# Nanobody variants against baseplate assembly protein W

The target is baseplate assembly protein W from Gammaproteobacteria, and the sequence used here may be a single domain of it. The site in question spans a set of strands, a helical stretch and nearby loops.

Target sequence: MKTGTNRDTGAAIGGIPYLRQRLYDVINTPLGSLVGRRDFGSRFYELVDRNVDARFHMEAYIRLSDAINNPANGLEDFRLSEMVVEREGPAHFSITIIGSTAEGETVEMDGIIYG

Starting nanobody (VHH): EVQLLESGGGEVQPGGSLRLSCAASGFTIETRYLSWYRQAPGKQREWVSVITKSGNTLYAESVKGRFTISRDNAKNTLYLQMSSLRAEDTAVYYCVRRVRDYSGEGVGMFDYWGQGTLVTVKP

Modelled complex:
């Protein structure tokens, strides 16, 4: 079980809430953008200017899957099953993620915001 | 005031069908993610299905192909059409509007849950 610090409150955080926080950070960090940690993040930013259609969803899934499988991101405790991305504004997306934990528990994480 | 009221539960034979309804008030259902959860006796609540703001739908593996989530925006009502019901589907079903939570602060504090409706699939 991975644990850390809640970004907003400073309190200890673990389990599914910590997984949600880690996924948010990876999705919202452009791969290559962090000095000293250029292998952390995702290529989700590449989708900002595209229409949200079936191709978009496939490309979003590929990018999230690649990010989850990237060891630098520390998401080895999660397996992606399904996702839906919805545009909230010109550069904002709301993401629903379905998957499973290392223990096999199915989890639903809705309302993860890109942007 | 946000309220969610489930109905449509009852007893059914295996292989039967039921349609659950969730009448919402205090918000417009198409502006929010809405979910169905269920809780069987002696078990933790488990996620069943979600409909997104744009109307996209996702389902737990255990109910795929058997359950359909939908909504009627004019009636401000969420539905769960259940078919091919099994004994394992026996549970109290809840309609849920979950507050998005970046930090865990809103989890359980601002979630809106209905009172639940009991579905019993007789063996």
């Amino acid at each position: 079980m991975k644990t850390g610090t809640n970004r907003d409150t400073g309190a200890a955080i673990g389990g599914i809430p910590y997984l949600r926080q880690r996924l948010y950070d990876v999705i919202n960090t452009p791969l290559g953008s962090l000095v000293g940690r250029r292998d952390f993040g995702s290529r989700f930013y590449e989708l900002v200017d595209r229409n949200v259609d079936a191709r978009f969803h496939m490309e979003a899934y590929i990018r999230l899957s690649d990010a989850i499988n990237n060891p630098a991101n520390g998401l080895e405790d999660f397996r992606l099953s399904e996702m839906v991305v919805e545009r909230e504004g010109p550069a904002h997306f709301s993401i629903t993620i379905i998957g499973s934990t290392a223990e096999g528990e199915t989890v639903e994480m809705d309302g993860i915001i890109y942007g | 005031e946000v309220q969610l009221l489930e109905s449509g539960g009852g007893e059914v034979q295996p292989g039967g069908s039921l349609r659950l309804s969730c009448a919402a008030s205090g918000f417009t259902i198409e502006t929010r993610y809405l979910s169905w959860y269920r809780q069987a006796p002696g078990k933790q609540r488990e996620w069943v299905s979600v409909i997104t703001k744009s109307g996209n739908t996702l389902y737990a593996e255990s109910v795929k192909g058997r359950f359909t989530i939908s909504r009627d925006n004019a009636k401000n009502t969420l539905y769960l059409q259940m078919s091919s019901l099994r004994a394992e589907d026996t549970a109290v079903y809840y309609c849920v509007r979950r507050v998005r939570d970046y930090s865990g602060e809103g989890v359980g504090m601002f979630d809106y849950w209905g009172q639940g409706t009991l579905v019993t699939v007789k063996p």

All structures and changes in binding are computed, and none has been confirmed by measurement. Residues are numbered sequentially along each chain, without an antibody numbering scheme. Each candidate is built on and compared with the best design so far, called the parent sequence.

## Candidate 1: T52H

Binder Thr52, in CDR2, becomes a larger, aromatic histidine. The starting nanobody cannot be placed reliably on the target, so the threonine has no assigned contacts. In the T52H variant, the predicted bond with the target is weaker than in the parent sequence. The variant's placement is also uncertain, which leaves the loss unexplained, and the mutation is dropped.

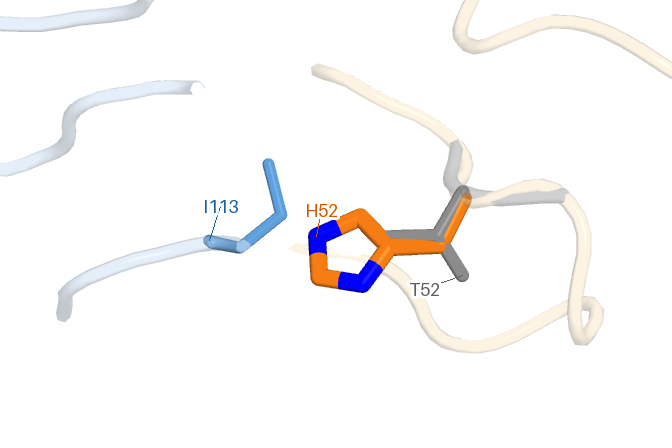
T52H near target Ile113, with the old binder laid onto the new pose; the old side chain is gray, the new one orange and target residues blue. Only one of the repeated predictions is pictured each time, with dashes for its possible hydrogen bonds; the text goes by what most predictions agree on, which may be fewer bonds.

## Candidate 2: K53N

Binder Lys53, a CDR2 residue whose partners are unknown, trades its long, positive side chain for a short, neutral amide. Once K53N is introduced, the modelled interaction with the target weakens. No dependable contacts emerge for the asparagine, and lysine stays.

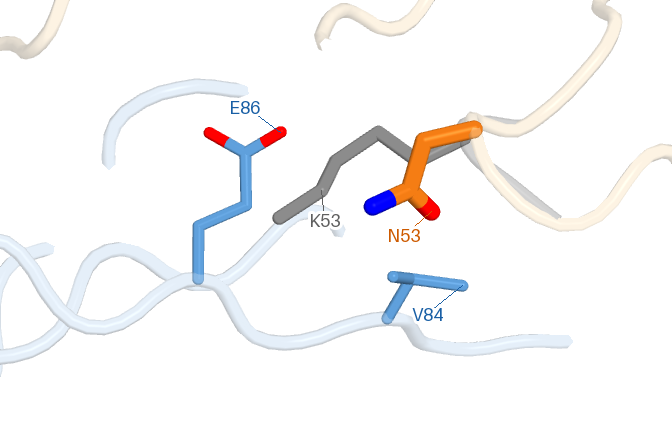
K53N with target Val84 and Glu86, the old binder superimposed on the new pose.

## Candidate 3: K53H

The same lysine becomes histidine, a ring that is mostly uncharged at neutral pH. Predicted consequence of K53H: weakened binding. The complex is too uncertain to show what either side chain does, and the parent sequence stands.

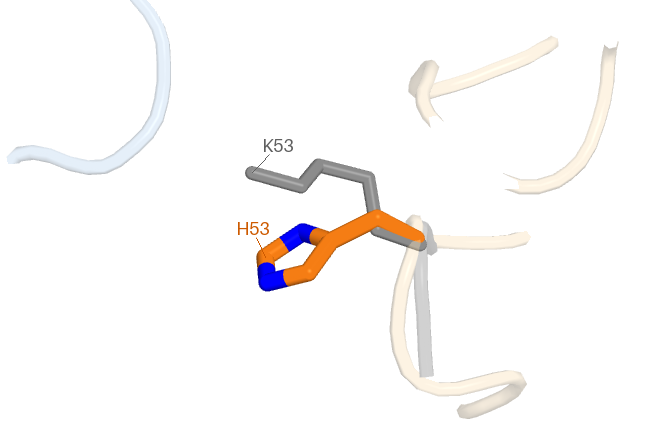
K53H with the old binder laid onto the new pose and no target residue near enough to draw.

## Candidate 4: T52N + L58E

Two binder CDR2 residues without established contacts change together, Thr52 to asparagine and hydrophobic Leu58 to negatively charged glutamate. For T52N + L58E, the model expects binding to fall. There is no trustworthy structure to interpret, and the cost cannot be assigned to either mutation alone. Both are discarded.

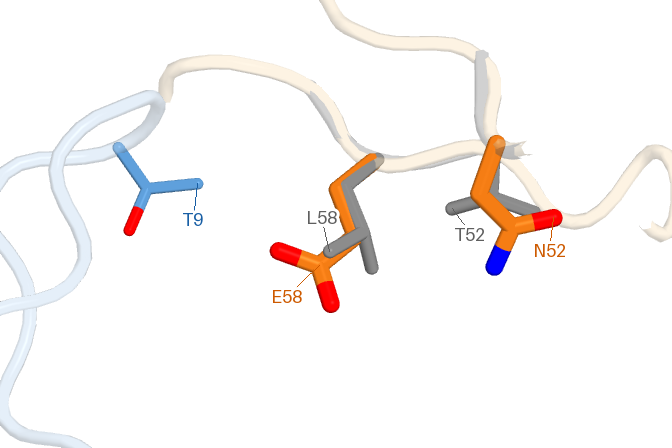
T52N + L58E with target Thr9, the old binder overlaid on the new pose.

## Candidate 5: N56S

Binder Asn56 in CDR2, also without known partners, is shortened to serine. If the binder is given N56S, it is predicted to bind the target worse. Serine has less reach and fewer ways to form hydrogen bonds, but the unresolved binding geometry cannot show whether that matters. Asparagine is kept.

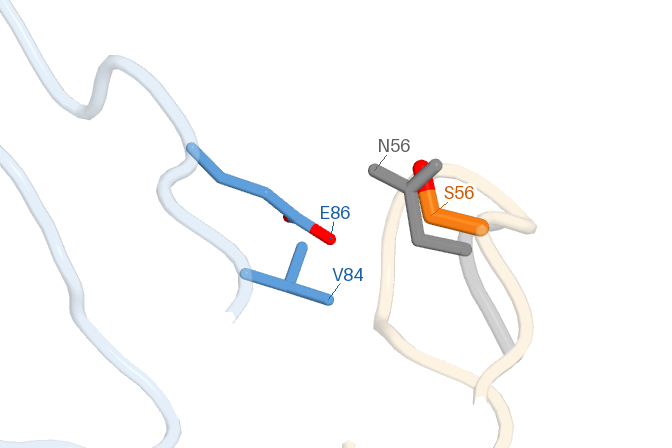
N56S beside target Val84 and Glu86.

## Candidate 6: L58D

Binder Leu58, its surroundings still undefined, changes on its own to aspartate. In the L58D variant, the computed bond with the target is weaker than in the parent sequence. No reliable contacts appear. Both candidates with an acid here lose ground, which suggests that the position prefers a nonpolar side chain or tolerates negative charge poorly. Leucine remains.

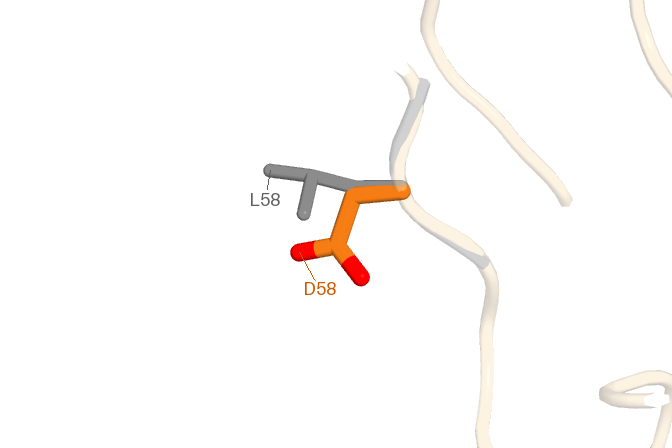
L58D with the old binder superimposed on the new pose and no target residue within drawing range.

## Candidate 7: D101E

Binder Asp101, a CDR3 residue with no assigned contacts, gains a methylene group and keeps its charge. Once D101E is introduced, the interaction is predicted to weaken. The model offers no settled arrangement to explain why so conservative a change is costly, and aspartate stays.

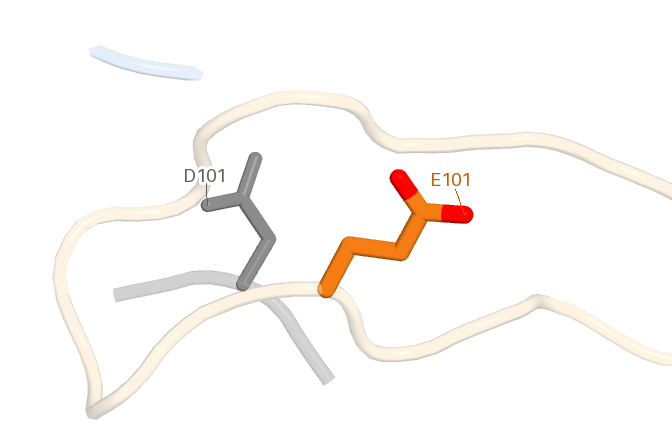
D101E, with no target residue close enough to be shown.

## Candidate 8: K53S

Binder Lys53, still without a defined partner, becomes a small, polar serine. Expected consequence of K53S: weakened binding. The docking remains uncertain. Asparagine, histidine and serine all fall short of lysine, so its charge or length may be useful, and it is retained.

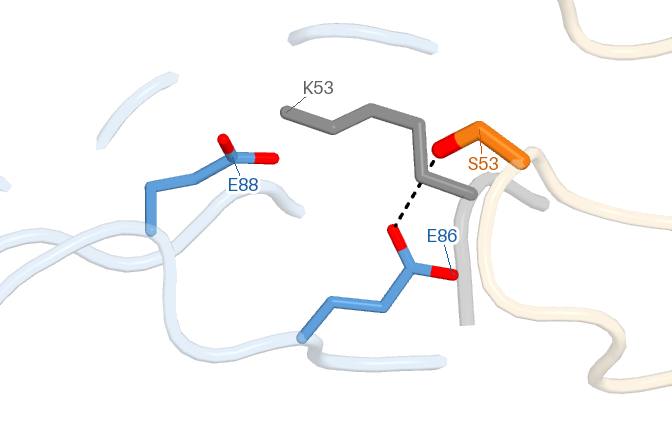
K53S with target Glu86 and Glu88.

## Candidate 9: D101S + Y102F

In the binder's CDR3, Asp101 loses its charge and Tyr102 loses its hydroxyl; what they touch in the parent sequence is unknown. For D101S + Y102F, the model expects binding to fall. No credible contacts help to separate the two effects, and neither mutation is carried forward.

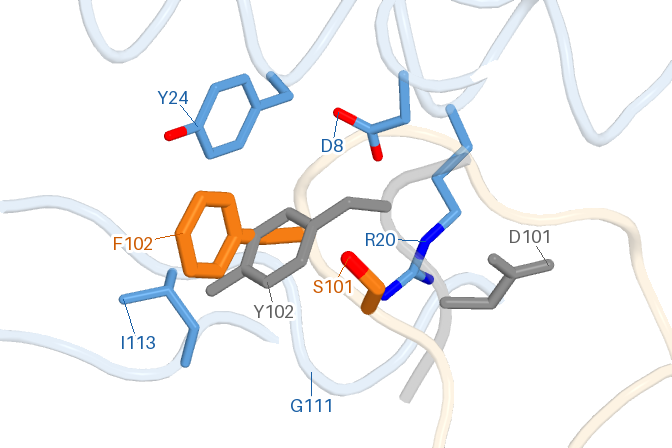
D101S + Y102F among target Asp8, Arg20, Tyr24, Gly111 and Ile113.

## Candidate 10: S54G

Binder Ser54 in CDR2, with no established contacts, gives up its side chain. If the binder is given S54G, it is predicted to bind the target better.

The nanobody now adopts a defined position, in which the backbone of its Gly54 forms a hydrogen bond with target Glu86. A backbone NH is a natural partner for a carboxylate, and removing the serine may help the loop present it. S54G enters the parent sequence.

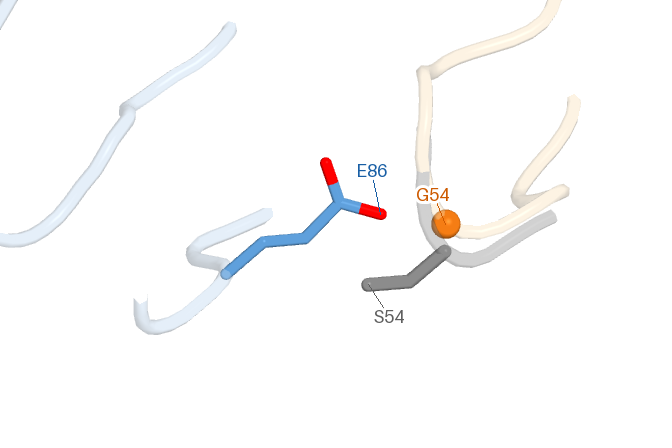
S54G next to target Glu86.

## Candidate 11: L58T + Y102M

Binder Leu58, which rests against target Glu82, Val84 and Ile98, becomes a smaller, more polar threonine. Binder Tyr102, which only grazes target Tyr24, becomes methionine. In the L58T + Y102M variant, the predicted bond with the target is far weaker than in the parent sequence.

The nanobody no longer settles reliably on the site. Loss of the leucine's hydrophobic packing is a plausible cause, although the tyrosine replacement may contribute too. Both mutations are dropped.

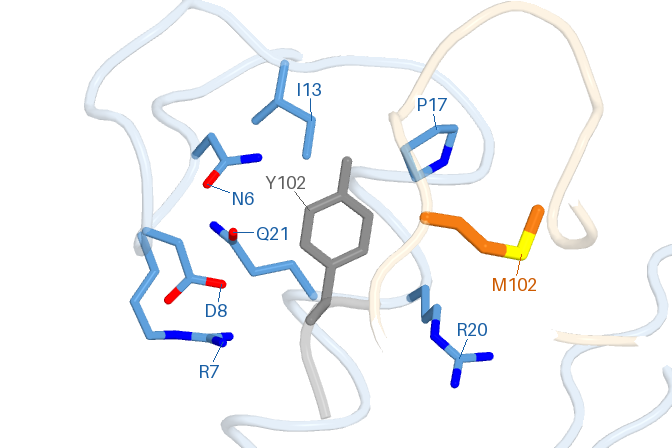
Y102M with target residues including Arg7, Asp8, Arg20 and Gln21, the variant laid onto the earlier design's pose.

## Candidate 12: E105S + G108N

In CDR3, binder Glu105 makes marginal contact with target Ile113, and binder Gly108 has no consistent partner. They become serine and asparagine, respectively. Once E105S + G108N is introduced, the modelled interaction strengthens.

Binder Ser105 forms a backbone hydrogen bond with target Arg20 and lies against target Tyr24, both helical residues. Binder Asn108 brushes target Asn6, Asp8 and Thr9. Compact, neutral polar residues may let CDR3 fit more closely against this helix and the nearby loop, but neither mutation is tested alone. The pair is carried forward.

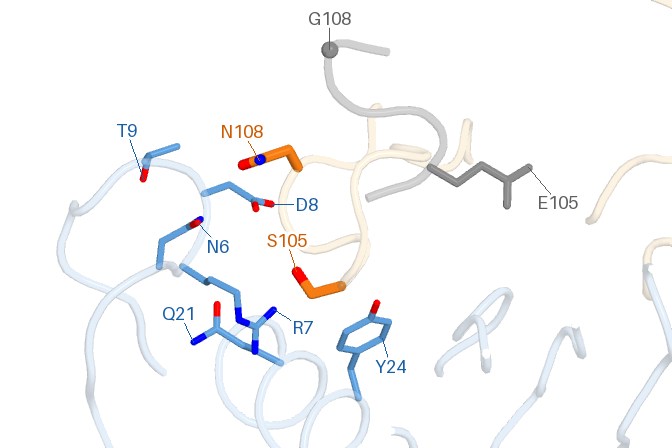
E105S + G108N with target Asn6, Arg7, Asp8, Thr9, Gln21 and Tyr24, the old binder laid onto the new pose.

## Candidate 13: L58F

Binder Leu58, now nestled against target Val84 and Ile98, becomes phenylalanine. Predicted consequence of L58F: greatly weakened binding.

The complex loses its defined arrangement. Phenylalanine is also hydrophobic, so the likely problem is shape: a broad, rigid ring may not fit against these strand residues as leucine does. Together with the acidic and threonine variants, this points to a need for a medium-sized aliphatic side chain. Leucine is kept.

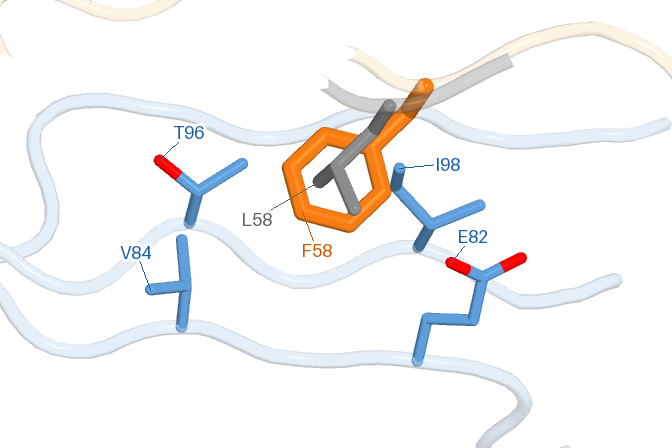
L58F with target Glu82, Val84, Thr96 and Ile98.

## Candidate 14: Y33F

Binder Tyr33, in CDR1, hydrogen-bonds to target Glu86 and Ser94 and leans on target Asp110 and Gly111. The mutation removes its hydroxyl. For Y33F, the model expects binding to hold about level.

Binder Phe33 retains only the packing against target Asp110. The hydrogen bonds may bring little net benefit, perhaps because the hydroxyl must shed water to form them. With no clear gain, the parent sequence keeps tyrosine.

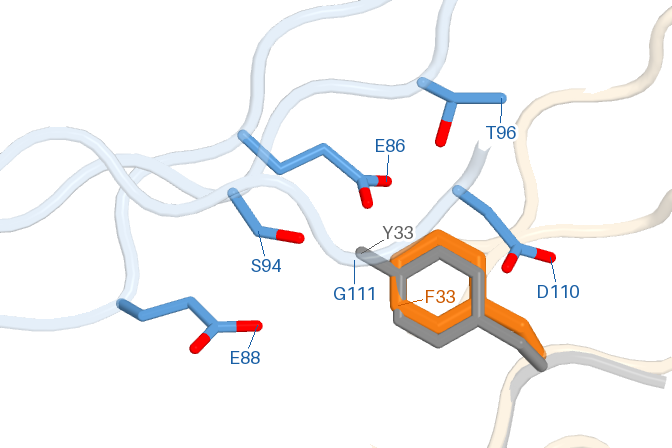
Y33F with target Glu86, Glu88, Ser94, Thr96, Asp110 and Gly111.

## Candidate 15: Y33R + V107P

The same tyrosine becomes arginine, while binder Val107, a CDR3 residue in contact with target Ile13, Pro17 and Gln21, becomes proline. If the binder is given Y33R + V107P, it is expected to bind the target far worse.

No dependable placement survives. Arginine might seem suited to the nearby target acids, but it lacks the aromatic ring. Proline restricts the backbone and could distort CDR3. Either or both may be responsible, and neither is retained.

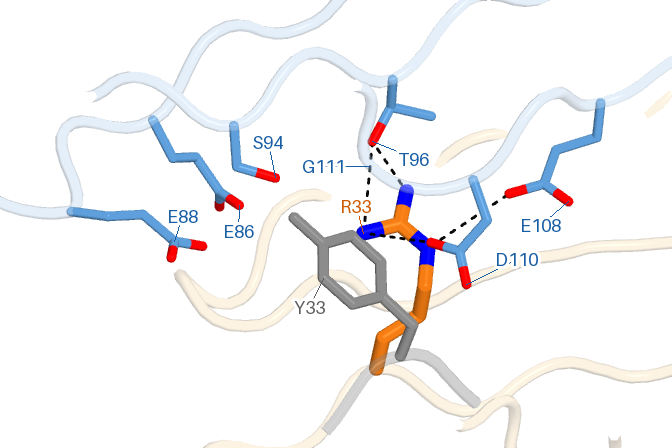
Y33R with target residues including Glu86, Ser94, Glu108 and Asp110.

## Candidate 16: G54H

Binder Gly54, whose backbone bonds to target Glu86, acquires a histidine side chain. In the G54H variant, the computed bond with the target is about as strong as in the parent sequence.

Binder His54 packs against Glu86 in place of the hydrogen bond. Binder Thr52 also comes to rest against that glutamate, while binder Val107 loses touch with target Ile13. These shifts may cancel out. Tolerance of histidine suggests that the earlier gain from S54G is not simply a matter of small size. Glycine stays.

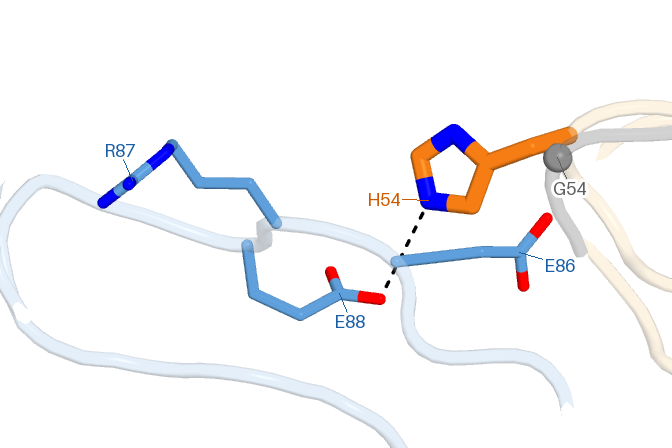
G54H beside target Glu86, Arg87 and Glu88.

## Candidate 17: R32S

Binder Arg32, a CDR1 residue with no persistent target contact, becomes serine. Once R32S is introduced, the interaction is predicted to strengthen.

The serine has no lasting contact either, and the differences lie elsewhere. Binder Arg100 gains a hydrogen bond to the backbone of target Gly111 and packs against target Ile113, and binder Ser105 gains a hydrogen bond to target Asp8. Meanwhile, binder Tyr33 loses its bond to target Glu86, and binder Val107 parts from target Ile13. The benefit appears indirect, possibly because removing a bulky, charged residue lets CDR3 resettle. R32S is kept.

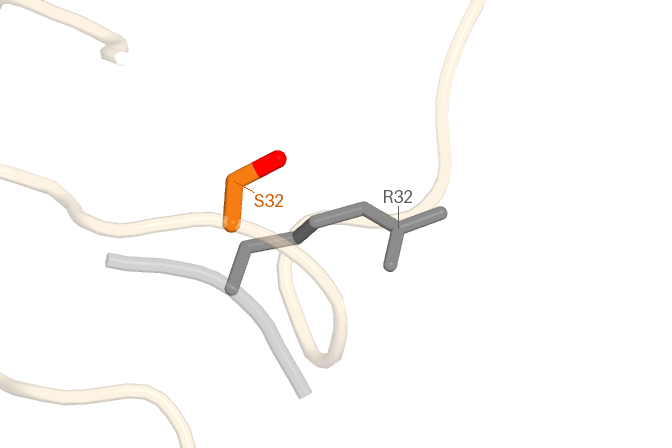
R32S, with no target residue near enough to appear.

## The resulting design

The best design overall carries R32S + S54G + E105S + G108N. Its predicted binding is far better than that of the start, and its interface is modelled with moderate confidence.

Final sequence: EVQLLESGGGEVQPGGSLRLSCAASGFTIETSYLSWYRQAPGKQREWVSVITKGGNTLYAESVKGRFTISRDNAKNTLYLQMSSLRAEDTAVYYCVRRVRDYSGSGVNMFDYWGQGTLVTVKP

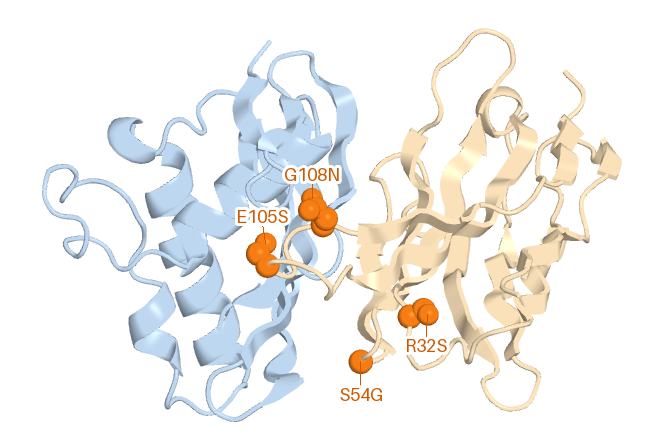
The whole final complex, with the target pale blue, the binder pale orange and side chains that differ from the start as orange spheres.

## What this target wants from a binder

On the target's strands, the predictions favor closely fitted nonpolar packing beside polar contacts. Binder Leu58 covers target Val84 and Ile98, while binder Thr52, Asn56 and the Gly54 backbone form hydrogen bonds with target Glu86. At binder position 33, either tyrosine or phenylalanine serves against target Asp110.

Other target acids meet complementary groups in the model. Binder Arg98 forms salt bridges with target Glu108 and Asp110. From the binder's framework, Lys64 pairs with target Glu82, Tyr37 hydrogen-bonds to target Glu108, and Trp47 lies across target Ile98, Thr106 and Glu108. These binder positions are never varied, so their importance is inferred from structure alone.

At the target's helix and loops, the predictions favor the neutral polar pair of binder Ser105 and Asn108, both bonded to target Asp8. Between them, binder Val107 packs against target Arg7, Gln21 and Tyr24 and bonds through its backbone to target Arg20. Serine is preferred over arginine at binder position 32, even without a direct contact.

The predictions argue against an acid or phenylalanine at binder position 58, the tested replacements of Lys53, and T52H, N56S and D101E. They also strongly disfavor L58T + Y102M and Y33R + V107P, although those warnings apply to each pair as a whole.